Tuning a nanobody against a Bacillota nucleotidyltransferase domain

The target was a nucleotidyltransferase domain-containing protein from Bacillota, possibly just one domain of it: MKPSEILSITSDEYQNVLGKNLCGIYIHGSLAFGCFNWNKSDIDFLVVVYENLTQAQKEALIRTLLRLNQAAPPKGFEMSVVLYGDCKDFNHPTPFQLHFSNAHIKEIVGNLSKYCRTMNGTDCDLAAHFTVVKKVGIVQYGKPIGREIYAY

The starting binder was a 125-residue nanobody: DVQLVESGGGLVQPGGSLRLSCAASGFTEFIASMGWFRQAPGKEREFIGAIRSIDGSTYYAISERGRFTISRDNSKNTLYLQMNSLRPEDTAVYYCAATLINTDLDEVPREDLYWGQGTLVTVSS

The two are predicted to dock like this:
């Protein structure tokens, strides 16, 4: 399955889960730079929402990626969910609502409910990801990048 | 969590056959591959073979000589290892393993695999 097909399915499912809370889905990383390598790259994307995710929404977003991981690159996905307000009013390190990567899979399947309750924090690298999204990011879904994402 | 429980191990005479089972539970719809390893006394755990969930294709270690067959019952999330023409050197603990990562099972770091507790197979007169 091609990365574009995987992201299309992810986008459709995320729209169904988040409804009007979804501001946009933005691709960054090697796909955005045009240097994607199936064996060495993950699929990097940022999800921007207007309001805090519910527990049920967090679990649904994670389950989508767990299922698609069977057809994804070996490195899988790198996904973060951030609040729209945190994109406009830059904070360093930047808060996130949810994060998924292969490094967390064992923790996720060990106790998904606990993972979603306790996976709140900040990430110093999110500011760099915002800059990449603004410069070379691909809008998978939602509002244009230049108005919705704070850049360095 | 993903849980794997092996069964079917035991004592068997040389030339005999044995069928091992591995029952998977918890998050099983997300398993990308399942397979078998074995560990003989004093040796490292070695890959036998695996099956991919996406297309049901099987693959075996290069050293495998066609005496072992892997199959899966998708409706029960049960993996099988059919072992024929057993020899004393097949005596080992046999482990079921699984991954959620879309790559060959033997290429996943061992610490990132899900493991069963193992089932002992003894091939002896």
């Amino acid at each position: 399955m091609k990365p574009s097909e995987i992201l299309s399915i992810t986008s459709d499912e995320y729209q169904n889960v988040l409804g009007k809370n979804l501001c946009g889905i933005y691709i960054h990383g090697s796909l955005a730079f045009g240097c994607f390598n199936w064996n060495k790259s993950d699929i990097d994307f940022l999800v921007v929402v207007y309001e805090n995710l519910t527990q049920a929404q967090k679990e649904a977003l994670i389950r989508t990626l767990l299922r698609l991981n069977q057809a994804a690159p070996p490195k899988g996905f790198e996904m973060s969910v951030v609040l729209y307000g945190d994109c406009k009013d830059f904070n360093h390190p930047t808060p996130f609502q949810l994060h998924f990567s292969n490094a967390h899979i064992k923790e996720i399947v060990g106790n998904l409910s606990k993972y979603c309750r306790t996976m709140n924090g900040t990430d110093c690298d999110l500011a760099a990801h915002f800059t990449v999204v603004k410069k070379v990011g691909i809008v998978q879904y939602g509002k244009p990048i230049g108005r919705e994402i704070y850049a360095y | 969590d993903v849980q794997l429980v092996e069964s079917g191990g035991g004592l068997v005479q040389p030339g005999g056959s044995l069928r091992l089972s591995c029952a998977a539970s918890g998050f099983t719809e997300f398993i990308a591959s399942m397979g078998w390893f074995r560990q003989a006394p004093g040796k490292e755990r070695e890959f036998i073979g695996a099956i991919r969930s996406i297309d049901g294709s099987t693959y075996y270690a290069i050293s495998e000589r066609g005496r072992f067959t892997i199959s899966r019952d998708n409706s029960k999330n049960t993996l099988y290892l059919q072992m024929n023409s057993l020899r004393p050197e097949d005596t080992a603990v046999y482990y079921c393993a699984a991954t959620l990562i879309n790559t060959d099972l033997d290429e996943v770091p061992r610490e990132d695999l899900y493991w069963g507790q193992g089932t002992l197979v003894t091939v002896s007169s």

The site was mostly helical, taking in the target's stretches from Arg63 to Ala71 and from Asn102 to Leu112, along with loop residues such as Ala72 and Pro74. The nanobody met it with its N-terminus and its three binding loops, CDR1, CDR2 and CDR3. Numbering runs sequentially along each chain and follows no antibody scheme.

Every structure and change in binding described here was predicted, not measured. Each trial made substitutions in the best design so far, called the parent, and was compared with it.

Trial 1 combined L100Q and L113W in CDR3. The binder's Leu100 lay against target Ile105 and had a backbone hydrogen bond to target Asn69, while its Leu113 had one to target Lys106. The variant ranked far lower. It could not be placed reliably on the target, so there were no new contacts to read. A polar glutamine beside a nonpolar surface or a bulky tryptophan could have been responsible, but this trial could not separate them.

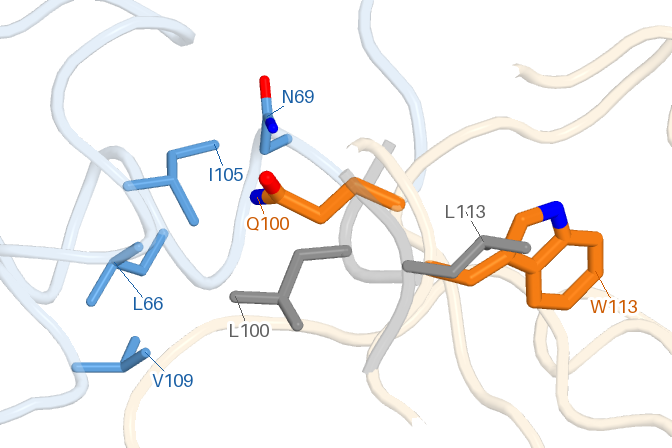
L100Q and L113W overlaid on the parent's pose, with old side chains gray, new ones orange, and target Leu66, Asn69, Ile105 and Val109 blue. Here and below, any dashes link polar atoms that lie close in one sampled model; a bond that most other predictions lack is treated as absent in the text.

Trial 2 paired S53Y in CDR2 with I101E in CDR3. The binder's Ser53 only grazed target Gln70, and its Ile101 rested on target Pro74. The pair underperformed badly in silico and gave no dependable binding geometry. Putting a charge beside the nonpolar proline ring may have been costly, though the much larger tyrosine could also have interfered.

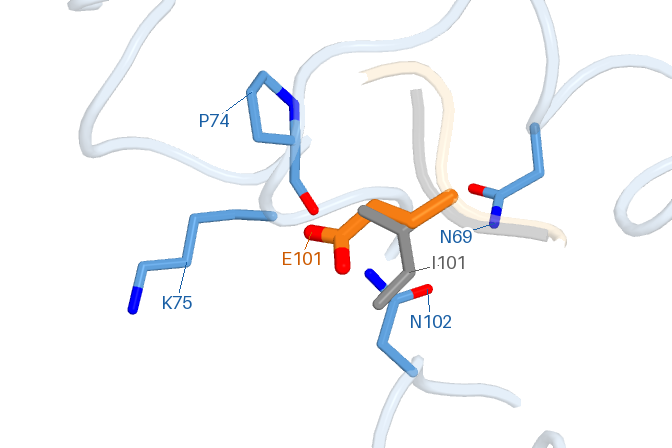
I101E overlaid on the parent's pose, near target Asn69, Pro74, Lys75 and Asn102.

Trial 3 made I54L in CDR2, where the isoleucine sat against target Ala71. The modelled interaction got stronger, and this design became the parent. Leucine touched the same alanine. The two side chains are equal in size but branch at different carbons, so leucine may have fitted this small surface more comfortably.

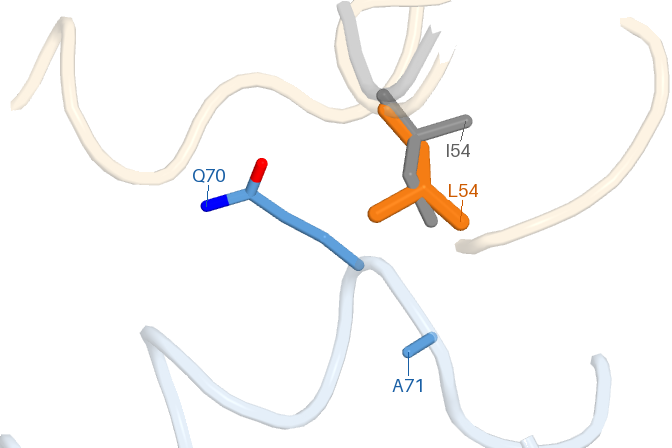
I54L beside target Gln70 and Ala71.

Trial 4 tested L113W alone. In this parent, the binder's Leu113 made only glancing contact with target Lys106. The variant was expected to be a much weaker binder, and no trustworthy complex emerged. Tryptophan could therefore have accounted for trial 1, leaving the effect of L100Q unknown. So marginal a contact does not explain the loss, though the large ring may have disturbed the shape of CDR3.

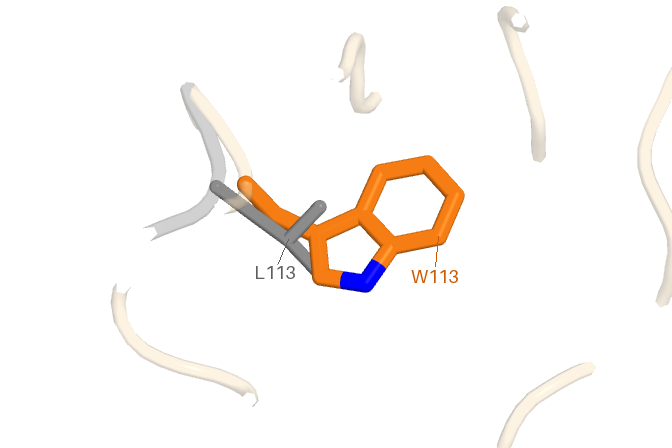
L113W overlaid on the parent's pose, with no target residue near enough to draw.

Trial 5 introduced T103L in CDR3, replacing a threonine that leaned on target Pro74. It ranked higher and was carried forward. The binder's new Leu103 met the same proline and found no additional partner, so the contacts do not explain the gain. A subtle change in fit or loop shape is possible.

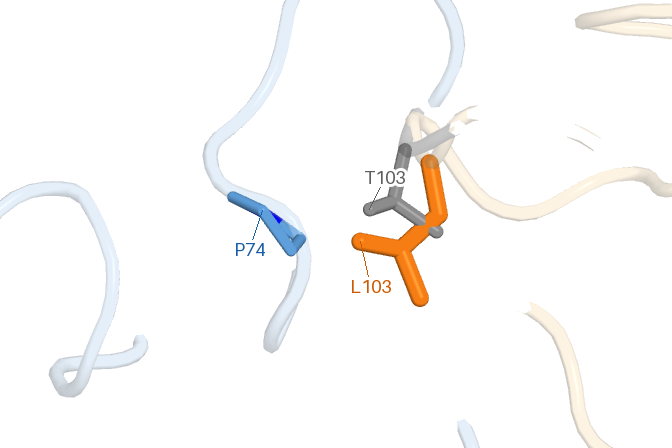
T103L next to target Pro74.

Trial 6 brought together L100F and E107K in CDR3. The binder's Leu100 still touched target Ile105 and made its backbone hydrogen bond to Asn69, while the binder's Glu107 had no lasting contact with the target. The pair outperformed the parent in silico, and both substitutions were kept.

Phe100 preserved the leucine's contacts and also reached target Val109. The binder's Val2 gained contact with that valine too, while its Tyr114 lost contact with target Lys106. The new Lys107 found no steady partner. A broad ring covering neighbouring hydrophobic side chains is a plausible explanation, but the charge reversal came with it, so neither can take sole credit.

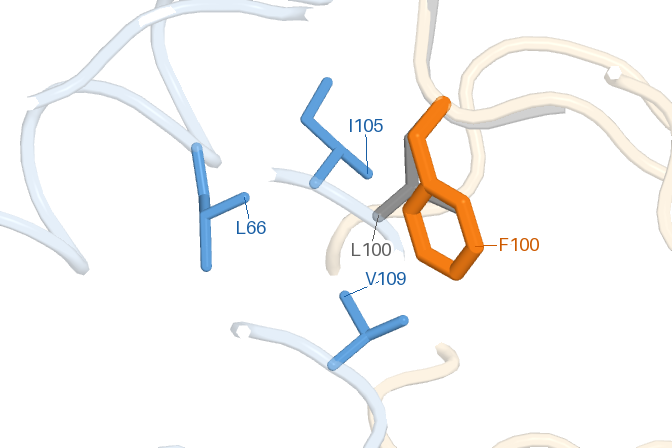
L100F among target Leu66, Ile105 and Val109.

Trial 7 combined E29R in CDR1 with I101T in CDR3. The binder's Glu29 had a backbone hydrogen bond to target Gln70, and its Ile101 now just brushed target Asn69, Pro74, Asn102 and Ile105. Together the substitutions were expected to hurt a great deal, and the variant had no reliable placement. Arginine may have been unwelcome at a site already bearing positive charges, or the loop may have needed its isoleucine.

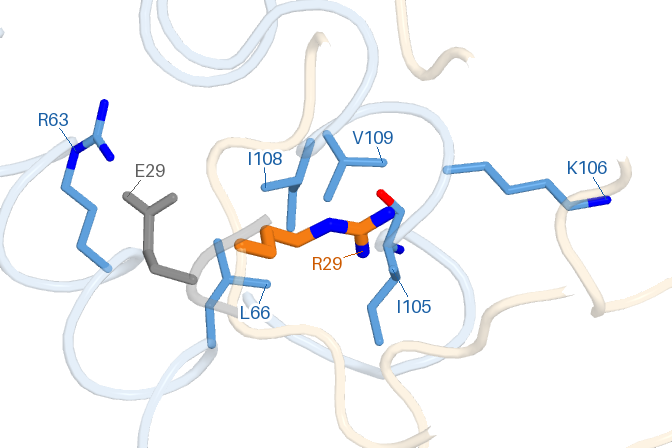
E29R overlaid on the parent's pose, with target Arg63, Leu66, Ile105, Lys106, Ile108 and Val109.

Trial 8 made F100V, exchanging the binder's ring over target Ile105 and Val109 for a small branched side chain. The modelled interaction got much weaker. Valine retained both contacts and the backbone hydrogen bond to target Asn69, but the binder's Val2 lost target Val109 and its Phe27 lost target Leu66. Valine was probably too small to support the surrounding hydrophobic cluster.

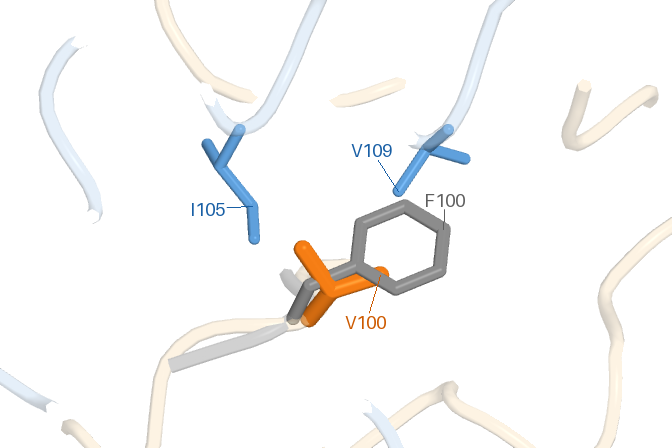
F100V facing target Ile105 and Val109.

Trial 9 replaced the same ring over target Ile105 and Val109 through F100M. This design ranked lower. Methionine kept the position's contacts, while the binder's Leu113 gained a backbone hydrogen bond to target Lys106 and its Tyr114 touched that lysine again. Being larger than valine may have limited the damage, but a flexible chain probably filled the space less well than a flat, rigid ring.

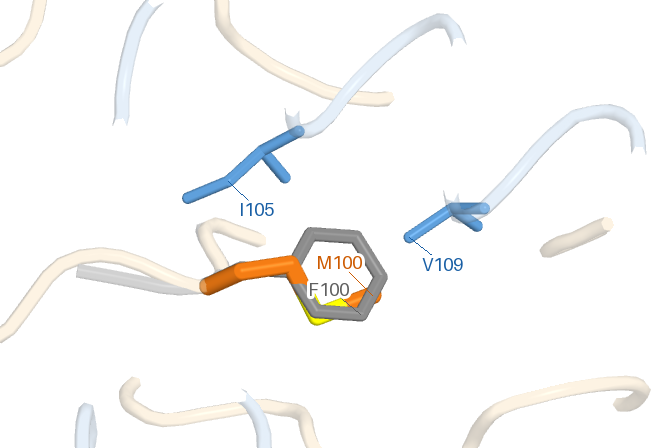
F100M facing target Ile105 and Val109.

Trial 10 made I31L in CDR1, where the isoleucine skimmed target Gln70. The ranking was essentially unchanged, and the parent stayed. The binder's Leu31 and Phe30 both gained backbone hydrogen bonds to that glutamine. Such bonds replace ones made with water, which may be why they brought no net benefit.

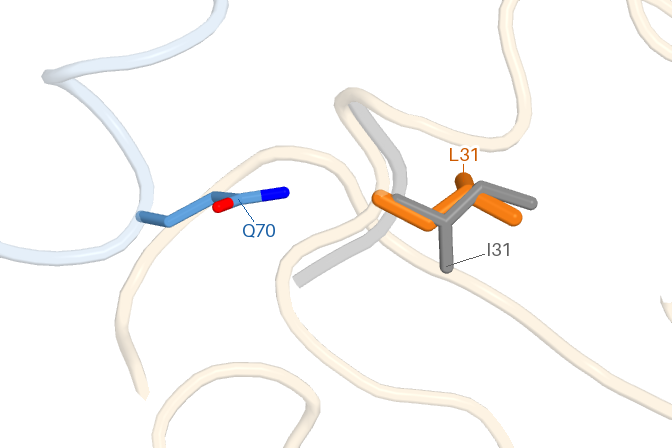
I31L beside target Gln70.

Trial 11 tried F100R, again at the binder's ring covering target Ile105 and Val109. The variant was expected to be a far weaker binder and could not be positioned with confidence. Arginine is large, but its charged tip needs water or polar partners, which this nonpolar patch was unlikely to supply.

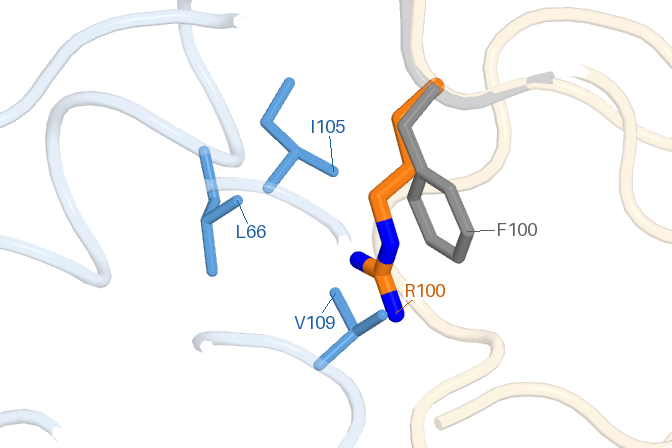
F100R overlaid on the parent's pose, near target Leu66, Ile105 and Val109.

Trial 12 paired L103V with R110L in CDR3. The binder's Leu103 lay on target Pro74, and its Arg110 had no persistent target contact. The variant performed about as well as the parent in silico and was not adopted. Valine still met the proline. The binder's Ile101 settled against target Asn102, while the binder's own Asn102 lost contact with target Ala71. Either both substitutions mattered little or their effects cancelled.

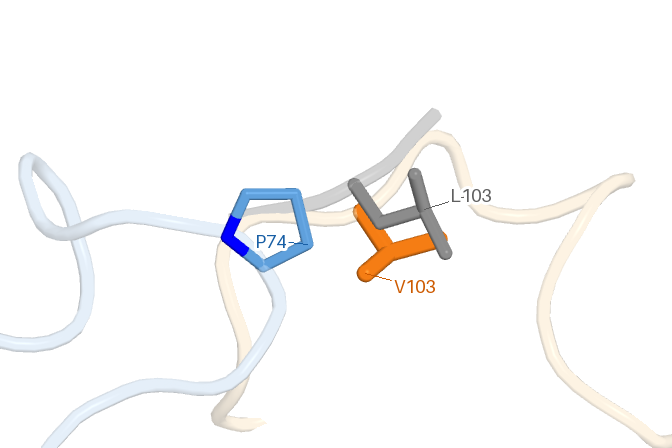
L103V next to target Pro74.

Trial 13 made L103N, putting a polar amide in place of the binder's leucine on target Pro74. The modelled interaction held roughly steady, and the parent was retained. Asparagine also lay against the proline, and the binder's Tyr114 regained target Lys106. This argues against greater hydrophobicity as the reason leucine had ranked above threonine.

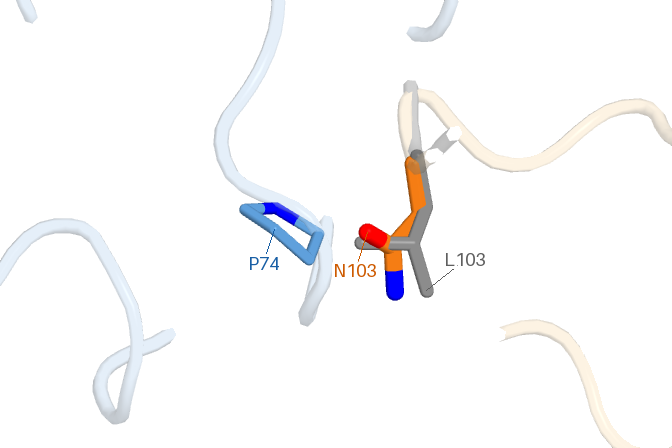
L103N next to target Pro74.

Trial 14 tested I101M, at the binder's isoleucine that lightly contacted target Asn69, Pro74, Asn102 and Ile105. The substitution was expected to hurt. Methionine kept those faint contacts except the one with the proline. The binder's Asn102 lost target Ala71, while its Tyr114 gained target Lys106. Isoleucine, which branches close to the backbone, may have helped hold CDR3 in shape.

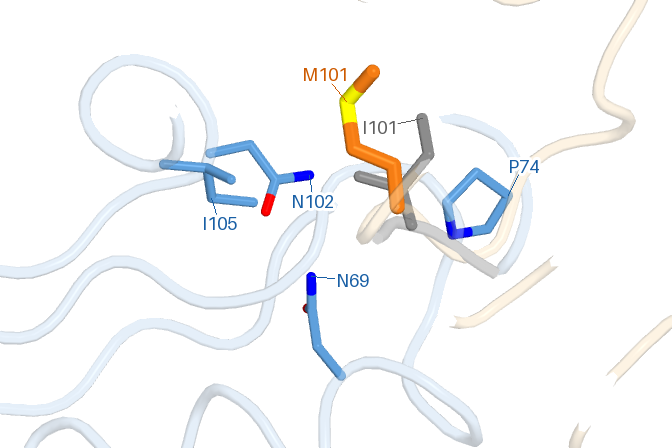
I101M among target Asn69, Pro74, Asn102 and Ile105.

Trial 15 made A32L in CDR1, where the alanine sat against target Gln70. It underperformed the parent in silico. Leucine reached target Asn69 as well as Gln70, and the binder's Leu113 gained a backbone hydrogen bond to target Lys106. However, the binder's Asp1 and Glu29 lost their backbone hydrogen bonds to target Val109 and Gln70 respectively, and its Asn102 no longer rested on that glutamine. The extra bulk probably nudged neighbouring parts of the interface apart.

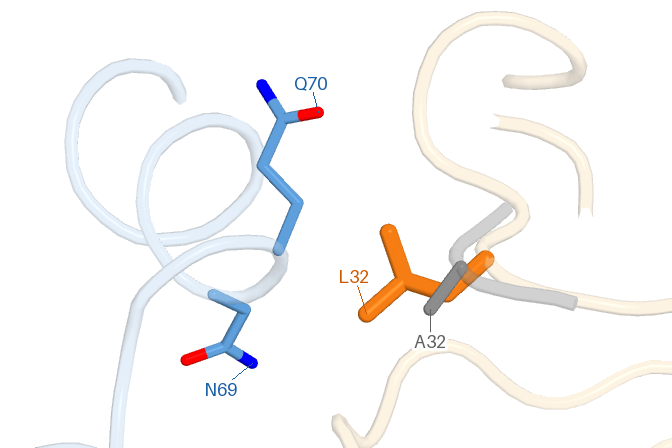
A32L beside target Asn69 and Gln70.

Trial 16 introduced N102L in CDR3. The binder's Asn102 lay along target Gln70 and Ala71 and made a hydrogen bond to the backbone of target Ala72. The variant ranked far lower. Leucine kept the packing but lost that bond, and a new backbone hydrogen bond between binder Val2 and target Val109 did not compensate. Since the side chains are similar in size, the missing amide was the likely cause.

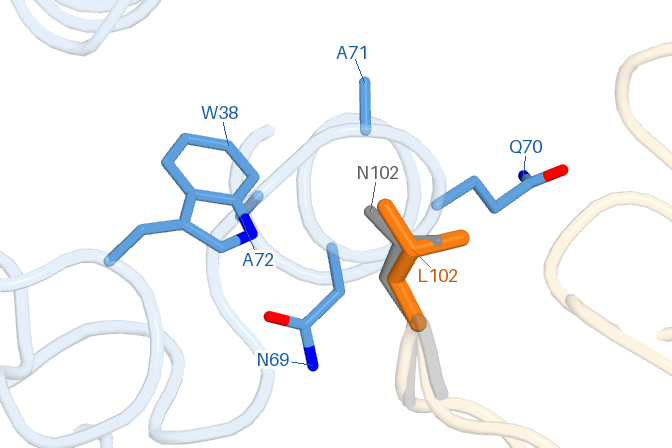
N102L with target Trp38, Asn69, Gln70, Ala71 and Ala72.

Trial 17 made N102Y, replacing the same binder asparagine that touched target Gln70 and Ala71 and bonded to Ala72. The result was expected to be a weaker binder. Tyrosine spread across target Trp38, Gln70, Ala71 and Ala72, and its backbone bonded to that of target Asn69. The binder's Ile31 also gained a backbone hydrogen bond to target Gln70. These additions may have partly offset the lost bond to Ala72, making tyrosine less costly than leucine.

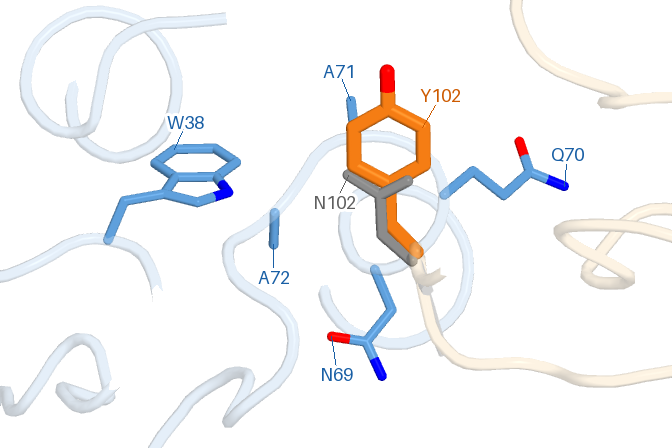
N102Y with target Trp38, Asn69, Gln70, Ala71 and Ala72.

Trial 18 made F30T in CDR1, where the phenylalanine lay across target Arg63, Leu66 and Arg67. The modelled interaction became far weaker. Threonine kept the latter two but no longer reached Arg63, and the binder's Asn102 and Leu103 lost target Ala71 and Pro74 respectively. An aromatic ring can cover both a leucine and the long stems of arginines, and removing it may have shifted how the whole nanobody sat.

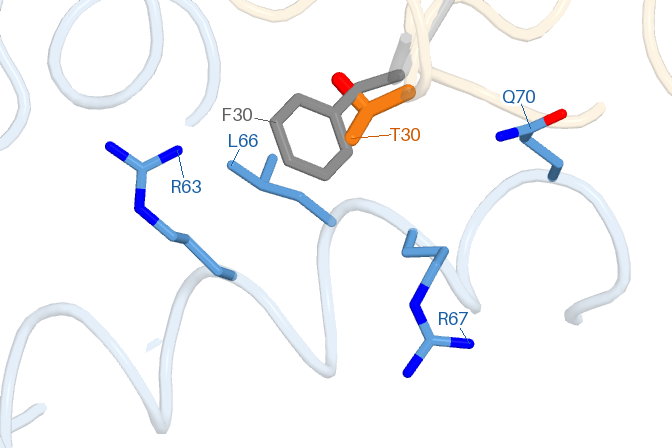
F30T with target Arg63, Leu66, Arg67 and Gln70.

The best design overall came from trial 6 and carried I54L, L100F, T103L and E107K. It ranked far higher than the start, and its interface was predicted with confidence.

Its sequence was: DVQLVESGGGLVQPGGSLRLSCAASGFTEFIASMGWFRQAPGKEREFIGAIRSLDGSTYYAISERGRFTISRDNSKNTLYLQMNSLRPEDTAVYYCAATFINLDLDKVPREDLYWGQGTLVTVSS

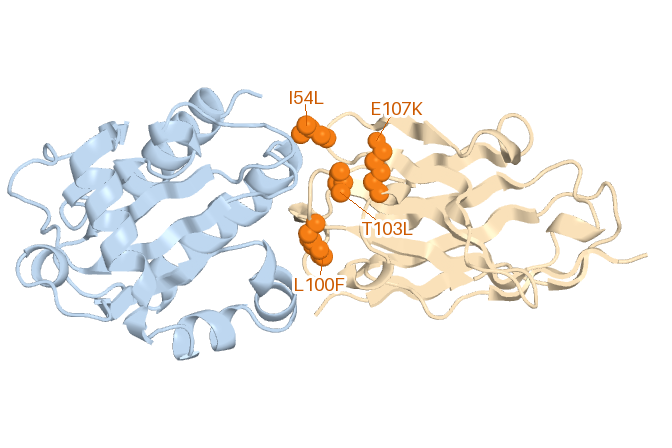
The final complex, with the target pale blue, the binder pale orange and the side chains that differ from the start as orange spheres.

For this target, the predictions favored aromatic side chains on the nonpolar parts of the helices. The binder's Phe100 covered target Ile105 and Val109, and smaller, more flexible or charged replacements all ranked lower. Its Phe30 spanned target Arg63, Leu66 and Arg67, where threonine was a poor substitute. The binder's Phe27 and Val2 joined this cluster, and its Asp1 bonded to the backbone of target Val109, although those positions were never varied.

Toward the target's loop, the predictions favored asparagine at binder position 102, apparently for its hydrogen bond to the backbone of target Ala72. They also preferred a small alanine at binder position 32, leucine at 54 and isoleucine at 101. Binder position 103 was more permissive, with leucine and asparagine about level, and position 31 accepted leucine or isoleucine.

The predictions argued against added bulk at binder position 32, tryptophan at 113, and giving up the rings at 30 and 100 or the amide at 102. Variants often gained contacts and still ranked lower, so the favored binder was one that kept its aromatic packing and that polar anchor intact.